# Side-chain replacements in a minibinder for an XRE family regulator

The target is a bacterial XRE family transcriptional regulator.

Target sequence: MIIGYSEDDIPFQSRITYPMIRWIRLSKNLTQEQFGQACRIDQSVLTRIETGEIDLSLNYESRILKGCKRLNISDHTIQSIKELVQQTGE

Starting minibinder: SLKMRVIRRIRNEIFEVIDVIDEVFDAAEAAGEPPPPGAKQVLRELDRIANKADQALADAPYLTAEQLQAKLSEWQRELAEAQRKWAALQ

Computed backbone of the complex, before any changes:
Amino acid sequence: MIIGYSEDDIPFQSRITYPMIRWIRLSKNLTQEQFGQACRIDQSVLTRIETGEIDLSLNYESRILKGCKRLNISDHTIQSIKELVQQTGE
Amino acid sequence: SLKMRVIRRIRNEIFEVIDVIDEVFDAAEAAGEPPPPGAKQVLRELDRIANKADQALADAPYLTAEQLQAKLSEWQRELAEAQRKWAALQ
Repeated sequence: MIIGYSEDDIPFQSRITYPMIRWIRLSKNLTQEQFGQACRIDQSVLTRIETGEIDLSLNYESRILKGCKRLNISDHTIQSIKELVQQTGE
Repeated sequence: SLKMRVIRRIRNEIFEVIDVIDEVFDAAEAAGEPPPPGAKQVLRELDRIANKADQALADAPYLTAEQLQAKLSEWQRELAEAQRKWAALQ
């Protein structure tokens, strides 16, 4: 961390971004409904998150990461997807 | 900042209730049972409150003390109602 904030003042930094979510879901060959069930997010909400129509809030990010754990999607896989998305701007 | 700290405090309270509900869903899934009827609706209500708190955290530098107090009062009322609904399902 290059920012000199206390822990209470550390700026929010996303572990995933909305373009990553589609690829995370497809890594397990899942529909939005199936992935939403694992994350406990309604399919219609997940669709809007994936497209950036609604913000990927800290709450939804946490919910999706818990879904990834339930689906055995590793941190390594998530990091690989993050690097790919950053390279392609997707 | 004090505004950010009070917002994070209530957001953390909301996250704790969400975590409890997630654990109940996890236990039901492990038992091969559906979650308690109505639990998804309580989760949706908590998601709404959590998302409002996240947005207010982003907006914190622009909130007056009166605006913040009104938001906190609203969220506390909504959280208490969601918790009452949750308790009734147990």

All structures and binding outcomes here are computed, and none has been measured.

## Step 1: R8H

Binder R8, in helix 1, only grazes target D8. What does R8H do?

Result: The replacement is predicted to impair binding, so the starting design remains the running best. H8 rests against target Y5. A shorter, mostly neutral histidine may be less suited than arginine to the target's nearby acidic loop.

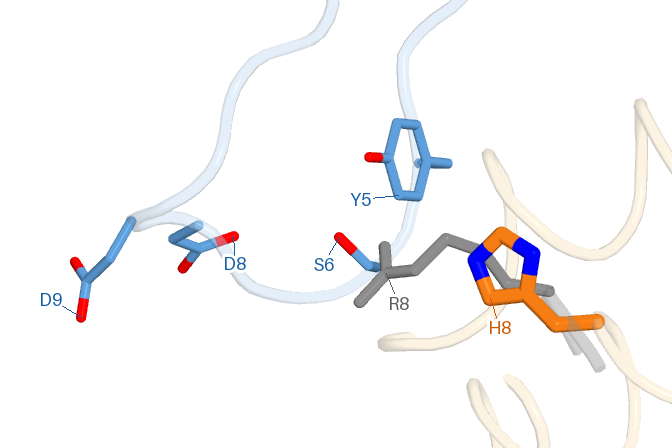
R8H beside target Y5, S6, D8 and D9, with the old side chain in gray, the new one in orange and target residues in blue. The close-ups each come from a single predicted structure, whose polar contacts are dashed; the discussion ignores those that don't recur across predictions.

## Step 2: F15L

In helix 1, binder F15 lies against target L58 and N59. How does F15L fare?

Result: F15L is expected to enhance affinity and joins the running best. Leucine keeps both contacts, and binder D54 now presses against target S57. The smaller hydrophobic side chain may let the helices settle more comfortably on the target.

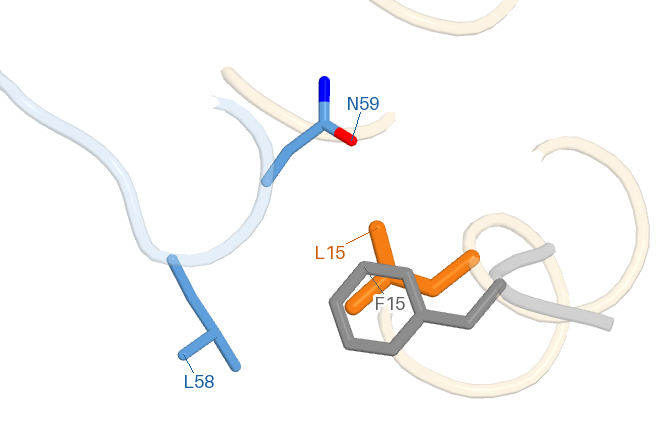
F15L with target L58 and N59.

## Step 3: D54N

Binder D54, in helix 2, touches target S57 and hydrogen-bonds to the backbone of target L58. What follows from D54N?

Result: This is predicted to impair binding severely, and D54 stays. No reliable pose emerges, leaving no new contacts to read. Asparagine swaps a hydrogen-bond acceptor for a donor, which might sit poorly against the target's backbone NH groups.

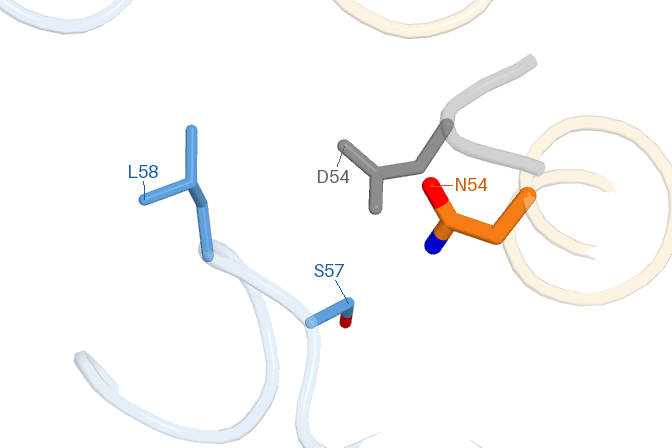
D54N with target S57 and L58.

## Step 4: R8H

In the running best, which carries F15L, binder R8 forms a salt bridge with target D8. What does R8H do in this setting?

Result: It is again expected to reduce affinity and is dropped. H8 only brushes target S6 and E7, and binder L15 loses its contact with target L58. Giving up the charge pair probably contributes, although histidine also fares worse in step 1, where there is no bridge to lose.

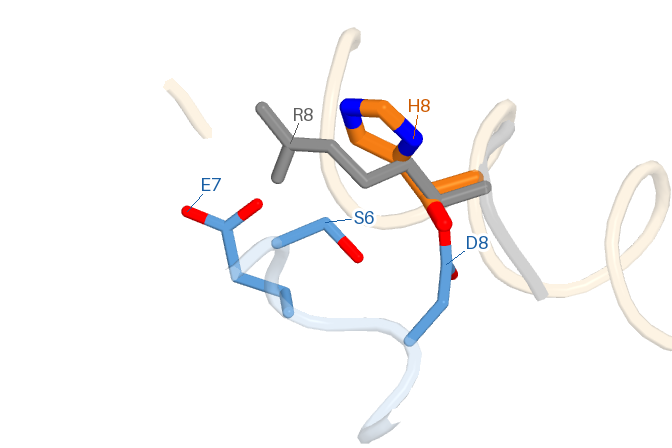
R8H near target S6, E7 and D8.

## Step 5: R11E

Binder R11, in helix 1, leans on target L58. What happens when R11E reverses its charge?

Result: The reversal is predicted to improve binding and is carried forward with F15L. E11 still meets target L58, and binder R8 now does too. Glutamate gains no salt bridge to the target, so the benefit may be indirect, perhaps through steadying R8 about a helical turn away.

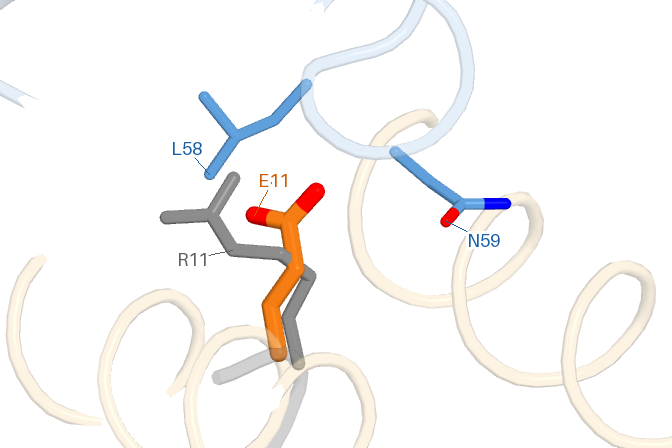
R11E beside target L58 and N59.

## Step 6: S1A, L15R, F25A and D47M

At the binder's N terminus, S1 makes a backbone hydrogen bond with target D9. In helix 1, L15 contacts target L58 and N59, and F25 lies against target R40. In helix 2, D47 hydrogen-bonds to target N59 and forms a salt bridge with target R63. What comes of combining S1A, L15R, F25A and D47M?

Result: The combination is expected to reduce affinity sharply, leaving the running best unchanged. The binder takes a different pose, with M47 against target R40. A1 has no lasting contact, while R15 and A25 hardly reach target N59 and R40, respectively. Lost packing and the lost salt bridge are plausible causes, but their effects cannot be separated.

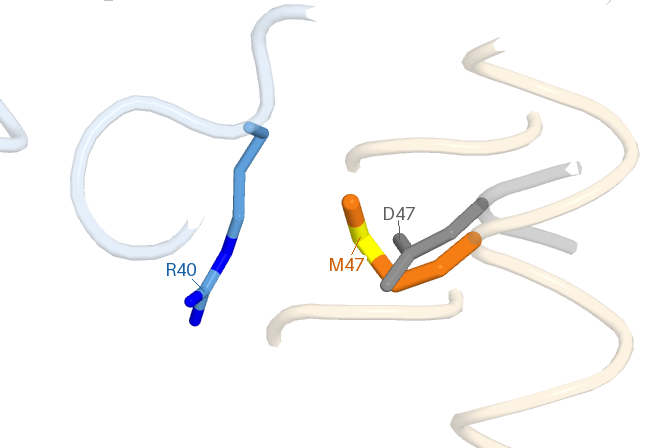
D47M and target R40, with the old binder laid onto the new pose.

## Step 7: F25H

The ring of binder F25, in helix 1, rests on target R40. How does the more polar ring of F25H compare?

Result: On its own, F25H is predicted to impair binding and is not kept. H25 stays against target R40 and adds a hydrogen bond to it, while binder D22 gains a salt bridge to target K66. These added contacts do not explain the decline.

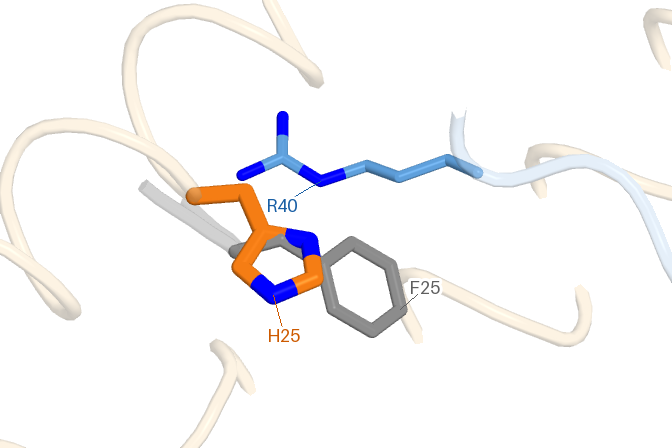
F25H beside target R40.

## Step 8: I18V, F25H, V42I and W75F

In binder helix 1, I18 skims target N59 and R63, and F25 contacts target R40. Binder V42 in helix 2 and W75 in helix 3 have no consistent target contact. What do I18V, F25H, V42I and W75F do together?

Result: Together they are predicted to improve binding, and all four enter the running best. The pose shifts, and V18 nestles against target N59, S62, R63 and K66. H25 lies on target R40, while I42 and F75 still lack steady target contacts.

Binder I14 gains contact with target L58 and N59, and binder D22 gains a salt bridge to target K66 but loses its backbone hydrogen bond with target R40. Binder R8 leaves target L58, and binder L15 leaves target N59. The smaller valine may let helix 1 sit closer, though no single replacement can be credited, and F25H alone is unfavorable in step 7.

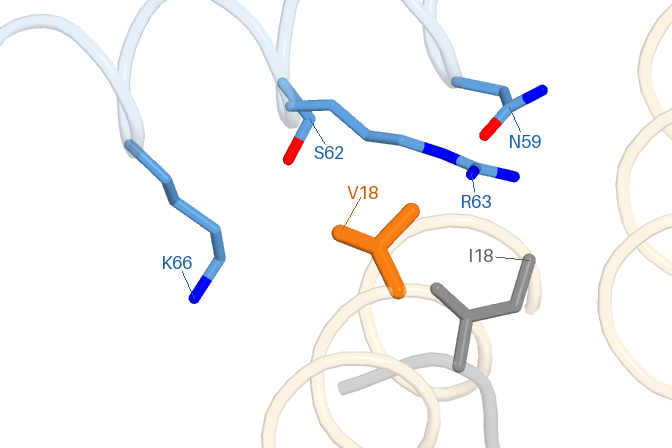
I18V among target N59, S62, R63 and K66.

## Step 9: I14W

Binder I14, in helix 1, now sits against target L58 and N59. What is the effect of I14W?

Result: Tryptophan is expected to reduce affinity greatly, so I14 is retained. The variant cannot be placed on the target with confidence. The indole ring is probably too bulky for the space isoleucine occupies.

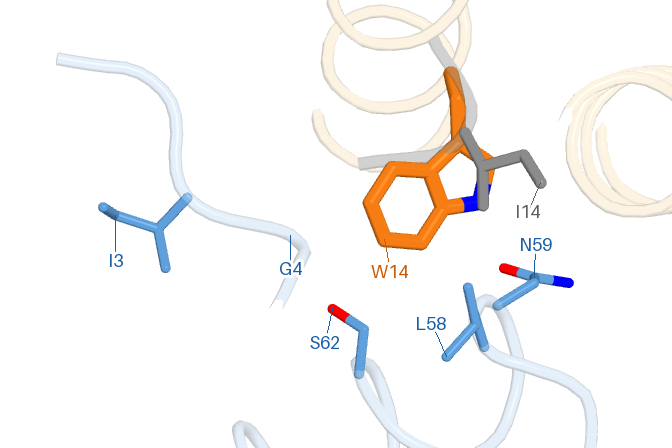
I14W with target I3, G4, L58, N59 and S62.

## Step 10: R8E, D22L, H25Y and D26E

Along binder helix 1, R8 lightly touches target E7 and D8, while D22 forms salt bridges with target R40, K66 and R70 and also lies against K66. Binder H25 contacts target R40, and binder D26 forms a salt bridge with it. How does the design respond to R8E, D22L, H25Y and D26E?

Result: This set is predicted to impair binding substantially and is discarded. No dependable pose is found. D22L removes a negative charge from a basic patch, and R8E puts one near an acidic loop. Either could hurt, but neither is tested alone.

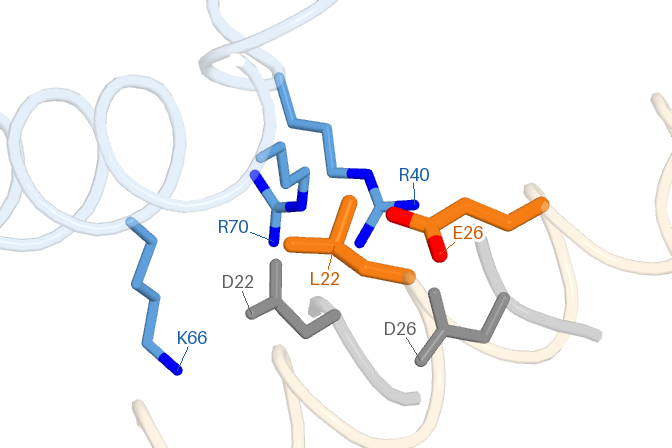
D22L and D26E near target R40, K66 and R70, with the variant laid onto the earlier design's pose.

## Step 11: I21M

Binder I21, in helix 1, makes only glancing contact with target R63. Does I21M make a difference?

Result: Predicted binding is about the same, and the running best keeps I21. M21 settles against target R63, and binder N51 gains a hydrogen bond to target N59. The cost of ordering a flexible methionine may offset these gains.

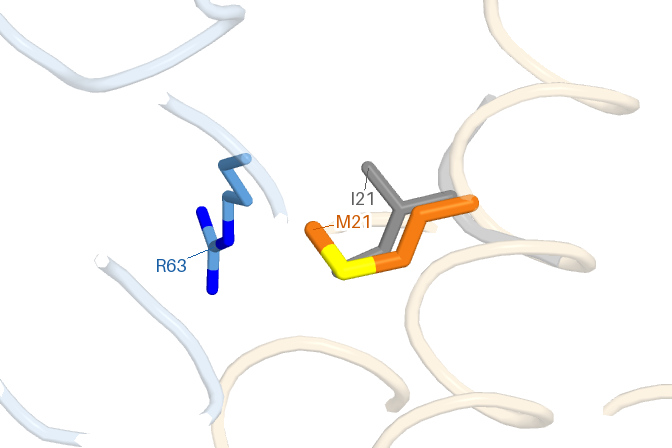
I21M beside target R63.

## Step 12: D19E

Binder D19, in helix 1, forms a salt bridge with target K66. What does lengthening it with D19E do?

Result: Affinity is expected to change little, so D19 stays. E19 makes the same bridge, suggesting that the flexible lysine accommodates either acid.

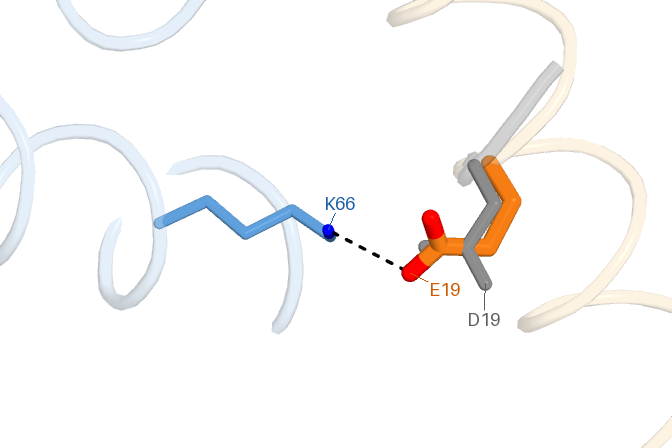
D19E beside target K66.

## Step 13: D54T

In helix 2, binder D54 now rests on target S57 and hydrogen-bonds to target S57 and N59, including the N59 backbone. How does D54T fare?

Result: The replacement is predicted to leave binding roughly unchanged and is not adopted. T54 only grazes target S57 and N59, and binder N51 loses its hydrogen bond to target Y60. The contacts do not explain this tolerance. Negative charge appears dispensable here, so charge alone may not account for D54N, which is tested in an earlier design.

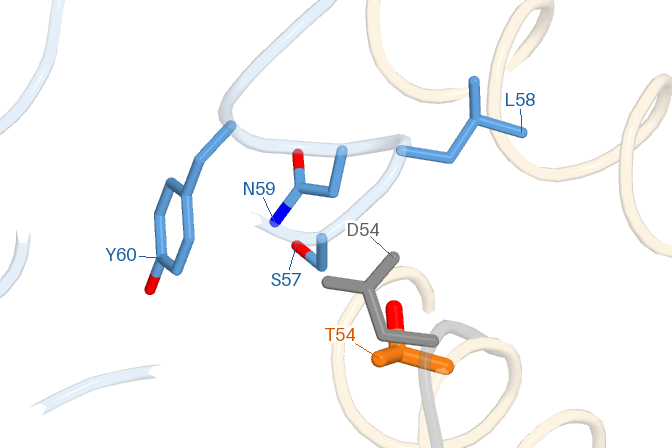
D54T with target S57, L58, N59 and Y60.

## Step 14: L15Y

Binder L15, in helix 1, touches target L58. What happens with the aromatic replacement L15Y?

Result: Expected affinity holds about level, and L15 remains. Y15 reaches target S62 as well as L58. Binder N51 gains a hydrogen bond to target N59, and binder L57 meets target L58. As in step 11, extra contacts bring no clear benefit, perhaps because leucine already covers the useful hydrophobic surface.

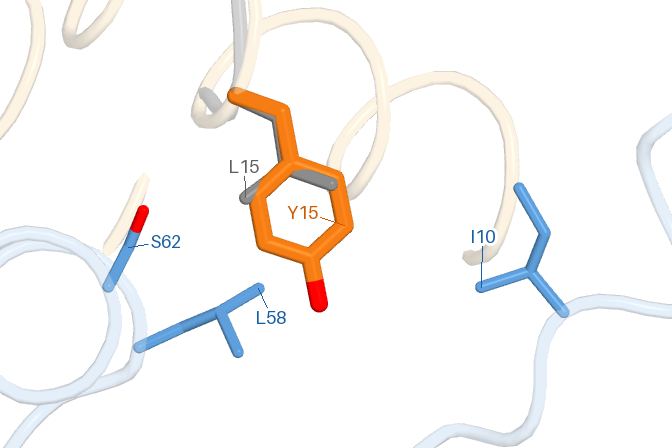
L15Y near target I10, L58 and S62, with the old binder laid onto the new pose.

## Step 15: D54E

Binder D54 lies against target S57 and hydrogen-bonds to it and to target N59. What does the longer acid of D54E do?

Result: D54E is expected to reduce affinity and is set aside. E54 contacts target S57 and N59 and hydrogen-bonds to the backbone of target L58 and N59. The bonds to the S57 and N59 side chains disappear, as does the one between binder N51 and target Y60. Since threonine tolerates similar losses, glutamate's extra length is the likelier problem.

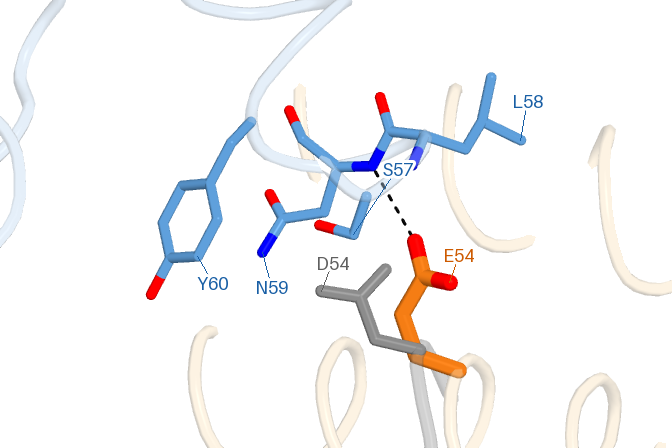
D54E with target S57, L58, N59 and Y60.

## Step 16: V18I, D22A, N51F and D54L

In binder helix 1, V18 fits against target N59, S62, R63 and K66, and D22 pairs with target R40, K66 and R70. In helix 2, N51 hydrogen-bonds to target Y60, and D54 to target S57 and N59. What follows from V18I, D22A, N51F and D54L?

Result: The group is predicted to impair binding heavily, and the running best stands. No trustworthy pose emerges. Nonpolar side chains at 22, 51 and 54 cannot supply the former salt bridges and side-chain hydrogen bonds, which probably matters, although no one replacement can be blamed.

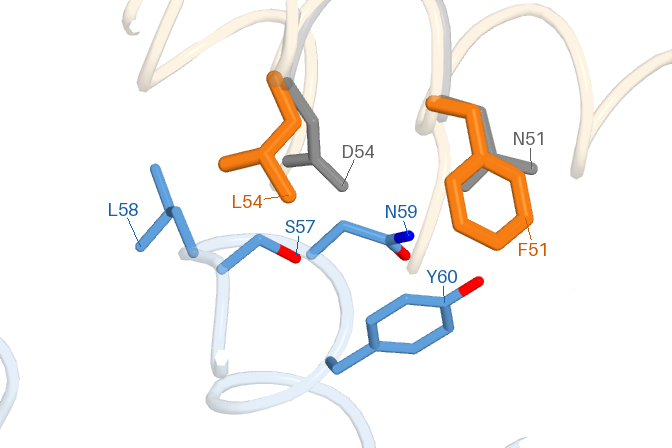
D54L and N51F near target S57, L58, N59 and Y60, with the variant laid onto the earlier design's pose.

## The design with R11E, F15L, I18V, F25H, V42I and W75F

The overall best is the design from step 8. Its replacements together are predicted to improve binding greatly over the start, and its interface is modelled with confidence.

Final sequence: SLKMRVIRRIENEILEVVDVIDEVHDAAEAAGEPPPPGAKQILRELDRIANKADQALADAPYLTAEQLQAKLSEFQRELAEAQRKWAALQ

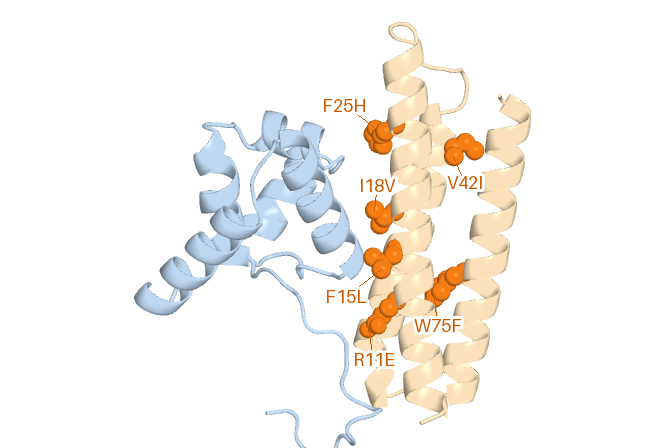
The whole final complex, with the target in pale blue, the binder in pale orange and side chains that differ from the start as orange spheres.

## What does this target want from a binder?

The predictions favor compact hydrophobic side chains along binder helix 1: I14, L15 and V18 cover the target surface formed by L58, N59, S62, R63 and K66. Position 15 also accepts tyrosine, and glutamate is preferred to arginine at position 11.

Acidic residues appear to suit the target's basic patch. Binder D22 pairs with target R40, K66 and R70, binder D26 and E29 with R40, and binder D47 with R63. Either acid at binder position 19 serves target K66. A ring at binder position 25 covers target R40, though histidine is favored only as part of the step 8 combination.

On binder helix 2, A50 meets target N59, N51 hydrogen-bonds to target Y60, and position 54 does best with aspartate or threonine beside target S57 and N59.

The predictions argue against tryptophan at binder position 14, histidine at 8, and asparagine or glutamate at 54. They also disfavor the combinations that strip the charge from binder D22 or D47. Added contacts alone are no assurance of better predicted binding.